Biochemist: The target is a DUF1993 domain-containing protein, paired with a 75-residue minibinder.

Target sequence: MTLSMYQASVPVFARTLGNLAKIMEKAEAYAAARKIHPSVLITDRLAPDMLPFSSQVQLAADTCVRGAARLAGVDFPSNPDVETTFGELQERLAKSAAFLKSLSEAQIDGGEERIVTLKLRDGEMTFTGQDFLLNFALPNFFFHVTAAYLILRHNGVDLGKMDYLGLR

Starting binder: GEELEKLLKGLAPYLSQEYSLEDEVDTKLETIEIFVKENPNVTFEEFKNMARLKGVTNVTDEQILEYYKKVMKLL

Backbone model:
Amino acid sequence: MTLSMYQASVPVFARTLGNLAKIMEKAEAYAAARKIHPSVLITDRLAPDMLPFSSQVQLAADTCVRGAARLAGVDFPSNPDVETTFGELQERLAKSAAFLKSLSEAQIDGGEERIVTLKLRDGEMTFTGQDFLLNFALPNFFFHVTAAYLILRHNGVDLGKMDYLGLR
Amino acid sequence: GEELEKLLKGLAPYLSQEYSLEDEVDTKLETIEIFVKENPNVTFEEFKNMARLKGVTNVTDEQILEYYKKVMKLL
């Protein structure tokens, strides 16, 4: 079996969202066991000018949903960033996974040359579907998942690379 | 509403560079708008802390205070 545009996107995104959900379960349990208010972890950040944990999770979810929607040529949902609890963030991940599951292989496969135009803050960029997936959507998604992981690990949550990879 | 939305769009240049796309910026500004509409008696410190949480970085207290005063006039 050869790698398809669908196989490189939707299942990869969905699996990693699942890994992040389990990481957040550990973080919530860690906070409870140590009598740390969850907001301490949810609002924490690695540097003053970096985004907090909640935003990293929100962006991870939005990046893969919007990325997959762009690959499929469909509209994506609007999700205001209002979460303040682990439970609300888990709901966002579940909604994101459900959206990904709603996309079919036929909507994404064959779109290697489909034009994707991104409106940046200070201009536009145009990609082929393949270039968008490999050089924007996937790296951007993993950037935010990794940032979320590192904020929790930095706070002492018992996480390792195997949690990130979904192998534990 | 539309006046508040336009005022809050003035915060866009101060949002974190981790927001790379226009629709990401728009989503955060919408979130800030929802917050102030739901909290019409918000104090300056509460507004400032919420703004930083939503990614408004690299602003002085004077700049944020200016926006706070204008927002409160519209509420």

What is the site like?

Structural biologist: It offers hydrophobic side chains, including L51, L59 and F136, among charged ones such as R66, R70, D81 and R121. The binder meets it mainly through helix 2 and the preceding loop. All structures here are computed, as is every verdict on whether binding strengthens, weakens or holds. Each candidate is compared with the parent, the best design up to that point.

Biochemist: Take Y19E+L21I. In the binder's loop, Y19 lies against target L51 and L59 and bonds to R121 through its backbone, while L21 touches target L118 and F136.

Structural biologist: The pair is disfavored by the calculation. No reliable pose emerges, but putting a charge beside leucines is a plausible cost.

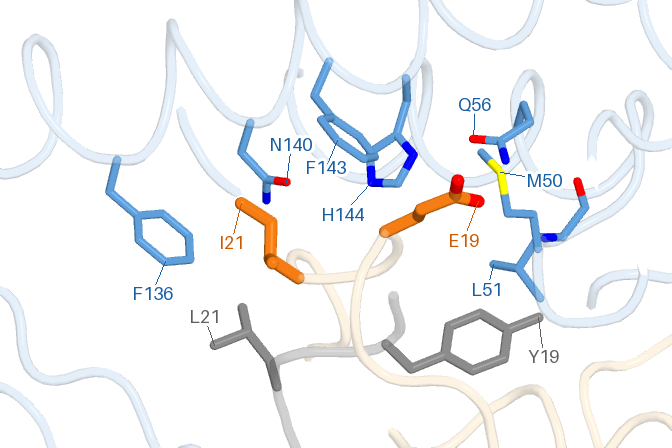
Y19E+L21I overlaid on the parent's pose, with old side chains gray, new ones orange, and target residues including L51 and F136 blue. In every panel, a dashed line is a polar contact in that particular model; the text follows the consensus of the predictions, so the two can differ.

Biochemist: What about I34L, in helix 2, where isoleucine rests on target P80?

Structural biologist: It is predicted to be tolerated, with no gain, so the parent stays. Leucine makes no lasting target contact, suggesting that touching P80 here matters little.

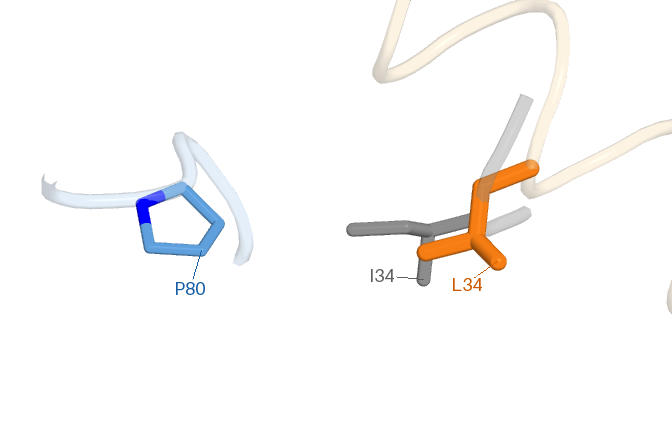
I34L beside target P80.

Biochemist: And E18Q+E24W? Loop residue E18 touches target L51 and hydrogen-bonds to its backbone and to Q56; E24, in helix 2, leans on target L59.

Structural biologist: This is predicted to be severely damaging. The binder cannot be placed with confidence. Tryptophan may be too bulky, though either substitution could be responsible.

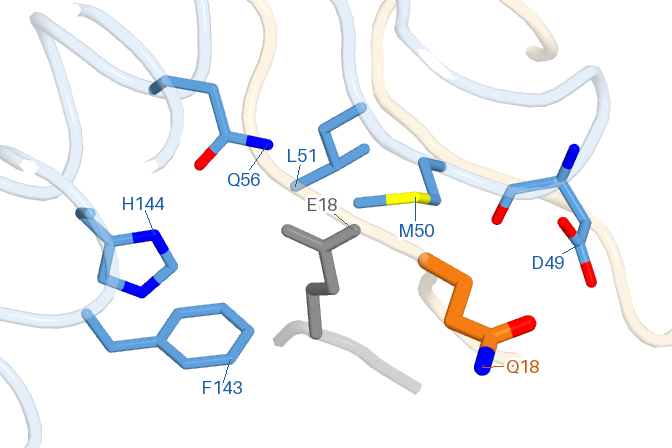
E18Q overlaid on the parent's pose, near target L51, Q56 and F143.

Biochemist: E24Q+E30F changes that same contact with target L59, plus a helix 2 glutamate that grazes target S78 and P80.

Structural biologist: The calculation disfavors it, and the pose is uncertain. Glutamine is about the size of glutamate, so the charge of E24 may matter, unless the phenylalanine is at fault.

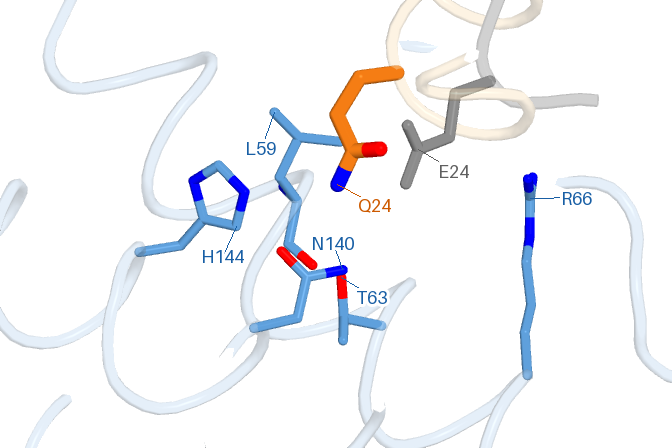
E24Q overlaid on the parent's pose, near target L59, T63 and R66.

Biochemist: How does D23E fare? This helix 2 aspartate sits against target R66 and forms salt bridges with R66 and R70.

Structural biologist: It is strongly favored by the calculation and becomes the parent. Glutamate keeps the same partners, and its extra methylene may let it reach them with less strain. Elsewhere, binder S16 gains a hydrogen bond to the target's D49 backbone, while binder T27 loses its bond to R66 and T31 its packing against D81.

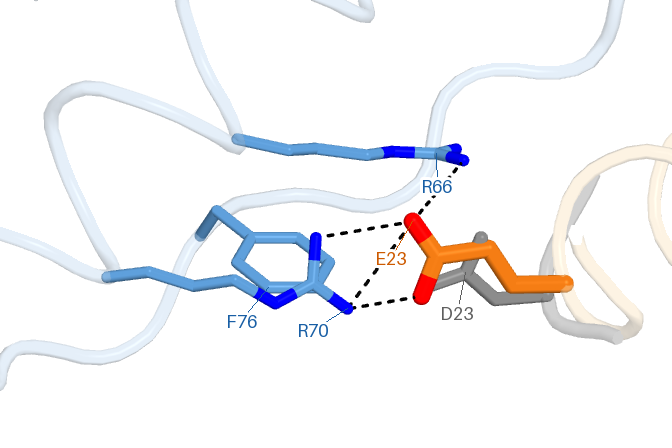
D23E with target R66, R70 and F76.

Biochemist: Consider E18W+K28H. Besides its hydrogen bonds, E18 now touches target M50, L51 and F143. K28, in helix 2, bonds to target Q58 and forms a salt bridge with D81.

Structural biologist: The calculation heavily disfavors this candidate. Tryptophan retains the packing but loses the bonds to target L51 and Q56, while histidine trades the salt bridge for a hydrogen bond and lets go of Q58. These polar losses probably contribute, in unknown shares.

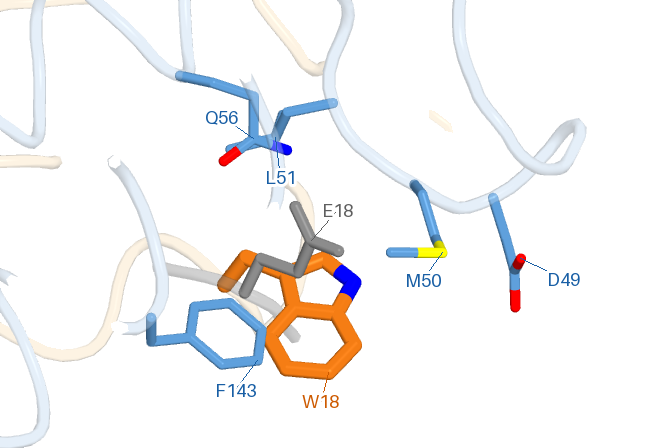
E18W among target M50, L51, Q56 and F143.

Biochemist: What of G55L, at a loop glycine that only skims target L51?

Structural biologist: It is predicted to be very damaging. Leucine merely brushes target R45, and binder L53 comes away from target P52. The loop may need a backbone shape that glycine adopts more easily.

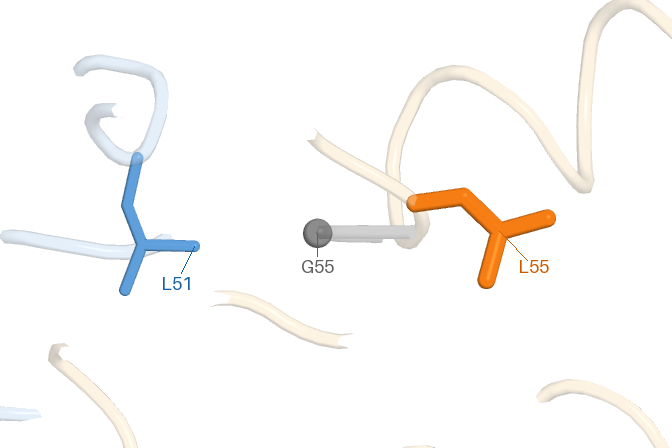
G55L near target L51.

Biochemist: S16H+Y19D alters two loop residues that touch target L51. S16 also bonds to the target's D49 backbone, and Y19 reaches target L59.

Structural biologist: Together they are predicted to be damaging. Both keep their backbone bonds to target R121, and histidine adds packing against D49. However, aspartate abandons both leucines, and binder E18 loses its bond to L51. Losing the ring's hydrophobic cover is a likely cause.

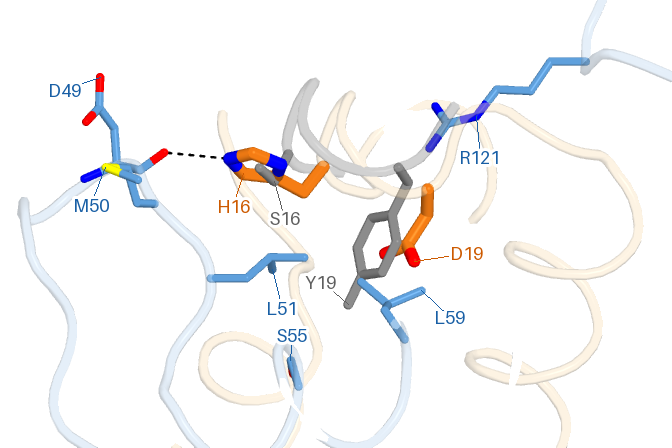
S16H+Y19D with target D49, L51, L59 and R121.

Biochemist: And Y19R+T57Y, replacing that tyrosine and a loop threonine that rests against target D49?

Structural biologist: That is strongly disfavored by the calculation. There is no trustworthy pose to read, though a charged residue again seems ill suited to the target's leucines.

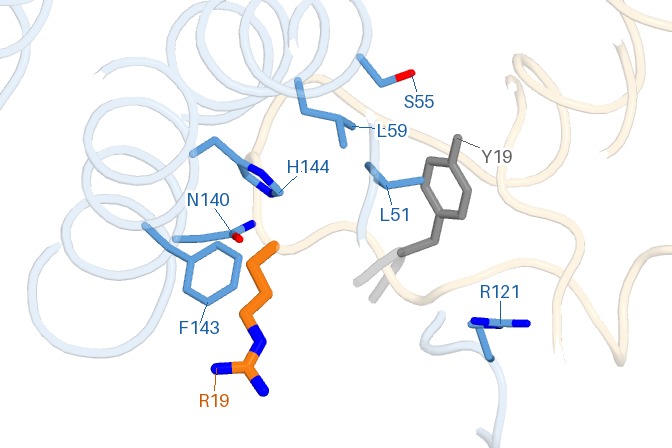
Y19R overlaid on the parent's pose, near target L51, L59 and R121.

Biochemist: What happens with S20I+K54M? Loop residue S20 pairs backbone to backbone with target R121, and K54, in helix 3, bonds to the target's D81 backbone.

Structural biologist: The combination is predicted to be advantageous, and both substitutions carry forward. Isoleucine keeps the backbone bond and adds contact with target F136, while methionine hardly reaches D81. Binder T27 regains its bond to R66, and binder T31 settles against D81 and V82. The added hydrophobic contact could explain the gain, but neither substitution appears alone.

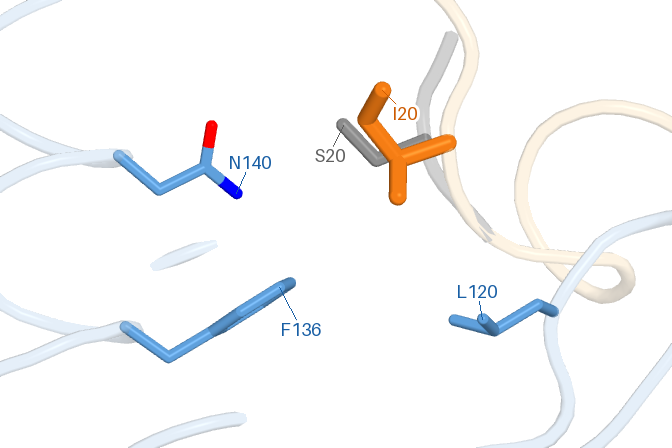
S20I with target L120, F136 and N140.

Biochemist: Next is A12Y+E24M. A12, in helix 1, bonds through its backbone to target R121, and E24 lies on target L59.

Structural biologist: It is disfavored by the calculation. Tyrosine adds packing on target R121, and methionine touches L59, D62 and R66, so the contacts alone don't explain it. Removing a negative charge near R66 might.

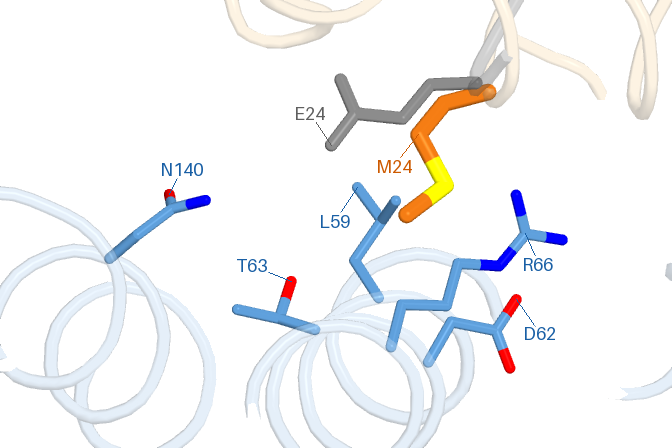
E24M with target L59, D62 and R66.

Biochemist: What about R52M, in helix 3, where the binder's backbone bonds to target R45?

Structural biologist: The calculation finds it neutral, leaving the parent in place. The bond survives, presumably because it needs no particular side chain.

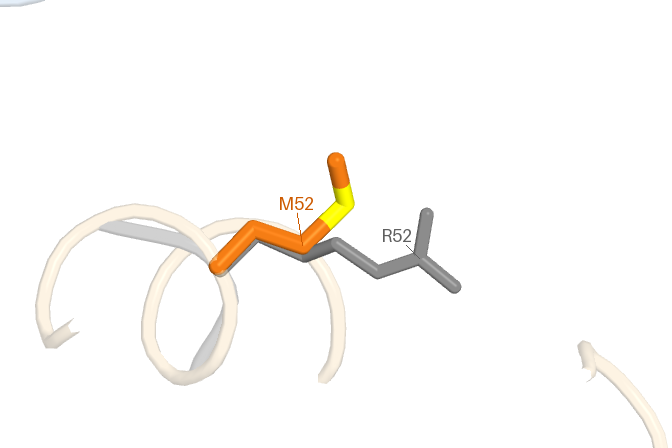
R52M, with no target residue close enough to be drawn.

Biochemist: Y19W puts a different aromatic ring where tyrosine meets target L51 and L59. How does that compare?

Structural biologist: It is predicted to be highly damaging. Tryptophan retains those contacts and also presses on target R121, while binder L15 loses its backbone bond to that arginine. The larger ring may disturb how the loop holds R121.

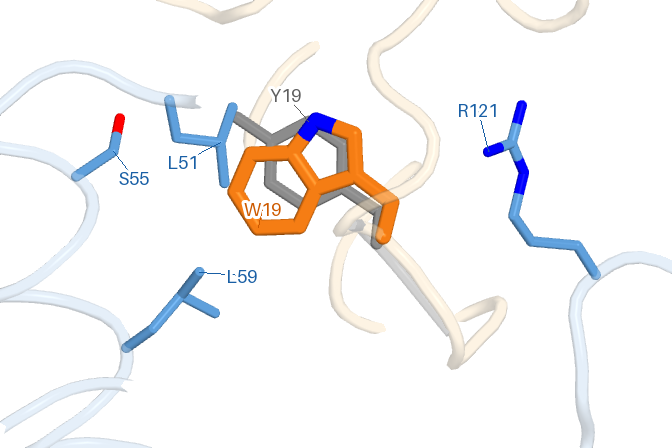
Y19W with target L51, S55, L59 and R121.

Biochemist: And R52K, back at the backbone contact with target R45?

Structural biologist: Lysine is predicted to be tolerated, without benefit, and is not kept. The bond persists, as it does with methionine, which fits a position indifferent to charge.

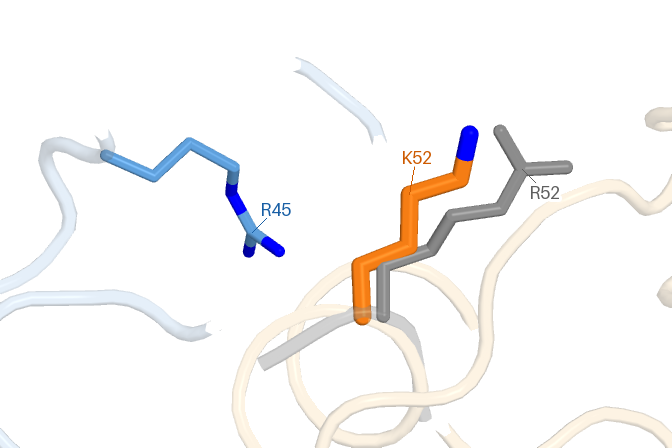
R52K beside target R45.

Biochemist: In Q17M+T57Y, both are loop positions. Q17 has only glancing contact with target R121, and T57 sits against target D49.

Structural biologist: The calculation puts it about level with the parent, which stays. Both new residues make much the same contacts as the old. That points to Y19R as the likelier problem in Y19R+T57Y, although the parents differ.

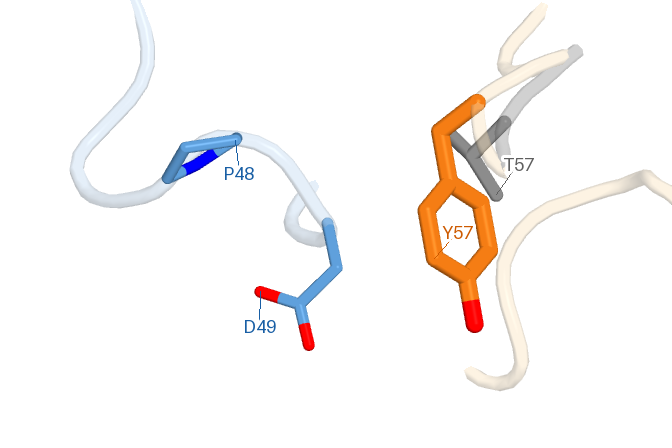
T57Y beside target P48 and D49.

Biochemist: How about A12Q+L21I? A12 has its backbone bond to target R121, and L21 spans target L118 and F136.

Structural biologist: This candidate is disfavored by the calculation. Glutamine keeps the bond, but binder L15 loses its own to R121, and isoleucine retains F136 without reaching L118. Branching nearer the backbone may fit less well, though L21I is never seen alone.

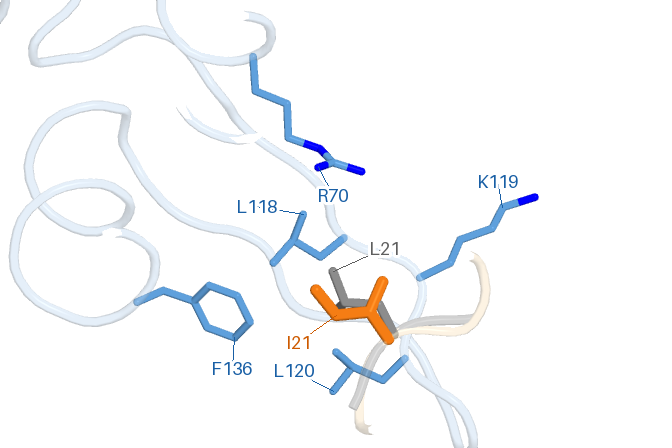
L21I with target L118, L120 and F136.

Biochemist: A12S+E24I revisits the backbone bond to target R121 and the contact with target L59. What is the prediction?

Structural biologist: The calculation disfavors it by a wide margin and gives no dependable pose. Every candidate replacing E24 fares worse, hinting that glutamate matters there, but each carries a second substitution.

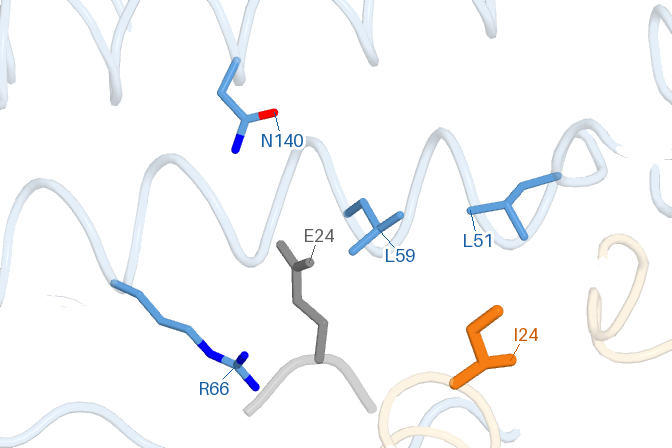
E24I overlaid on the parent's pose, near target L59, R66 and N140.

Biochemist: And K28A+V59A? In this parent, K28 bonds to target S55 and Q58 and forms a salt bridge with D81. Binder V59, in a loop, has no consistent target contact.

Structural biologist: The pair is predicted to be advantageous and becomes the parent. A28 scarcely meets target D81, A59 stays clear of the target, and binder M54 now rests against D81. Lysine's bonds may not have repaid the cost of shedding water, or V59A may act through the binder's fold; the contacts don't settle it.

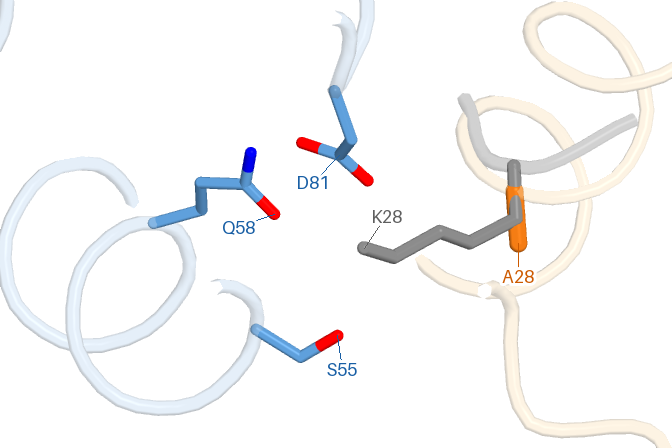
K28A with target S55, Q58 and D81.

Biochemist: Which design comes out best overall?

Structural biologist: The one carrying S20I+D23E+K28A+K54M+V59A, which the calculation strongly favors over the start and models with a confident interface.

Its sequence: GEELEKLLKGLAPYLSQEYILEEEVDTALETIEIFVKENPNVTFEEFKNMARLMGVTNATDEQILEYYKKVMKLL

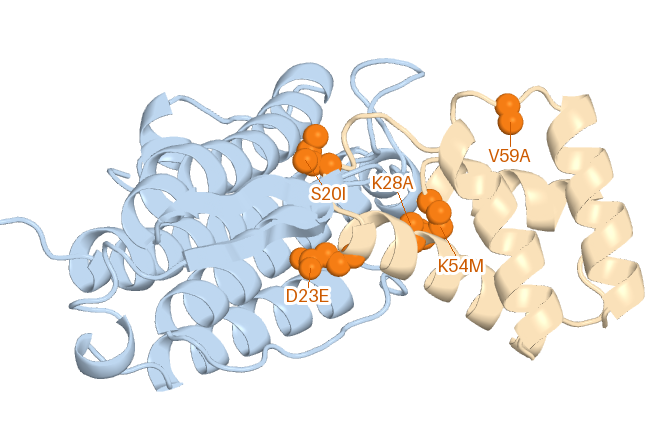
The final complex, with the target pale blue, the binder pale orange, and side chains that differ from the start as orange spheres.

Biochemist: So what does this target want from a binder?

Structural biologist: The predictions favor a binder whose backbone holds target R121 through positions 12, 15, 16, 19 and 20, and K119 through position 22. The clearest gain comes from glutamate over aspartate at binder position 23, facing target R66 and R70. Tyrosine is preferred at 19, against target L51 and L59, and glycine at 55.

Paired substitutions give softer support to binder E18 for its hydrogen bonds, to E24, and to hydrophobic I20 and L21 against target F136. Alanine at 28 and 59 and methionine at 54 belong to favored pairs, while binder positions 17, 34, 52 and 57 accept some variation.

The predictions argue against a charge or a larger ring at binder position 19, against leucine at 55 and, less firmly, against replacing E18, L21 or E24. They also caution against adding bulk where it costs the loop its hydrogen bonds to the target.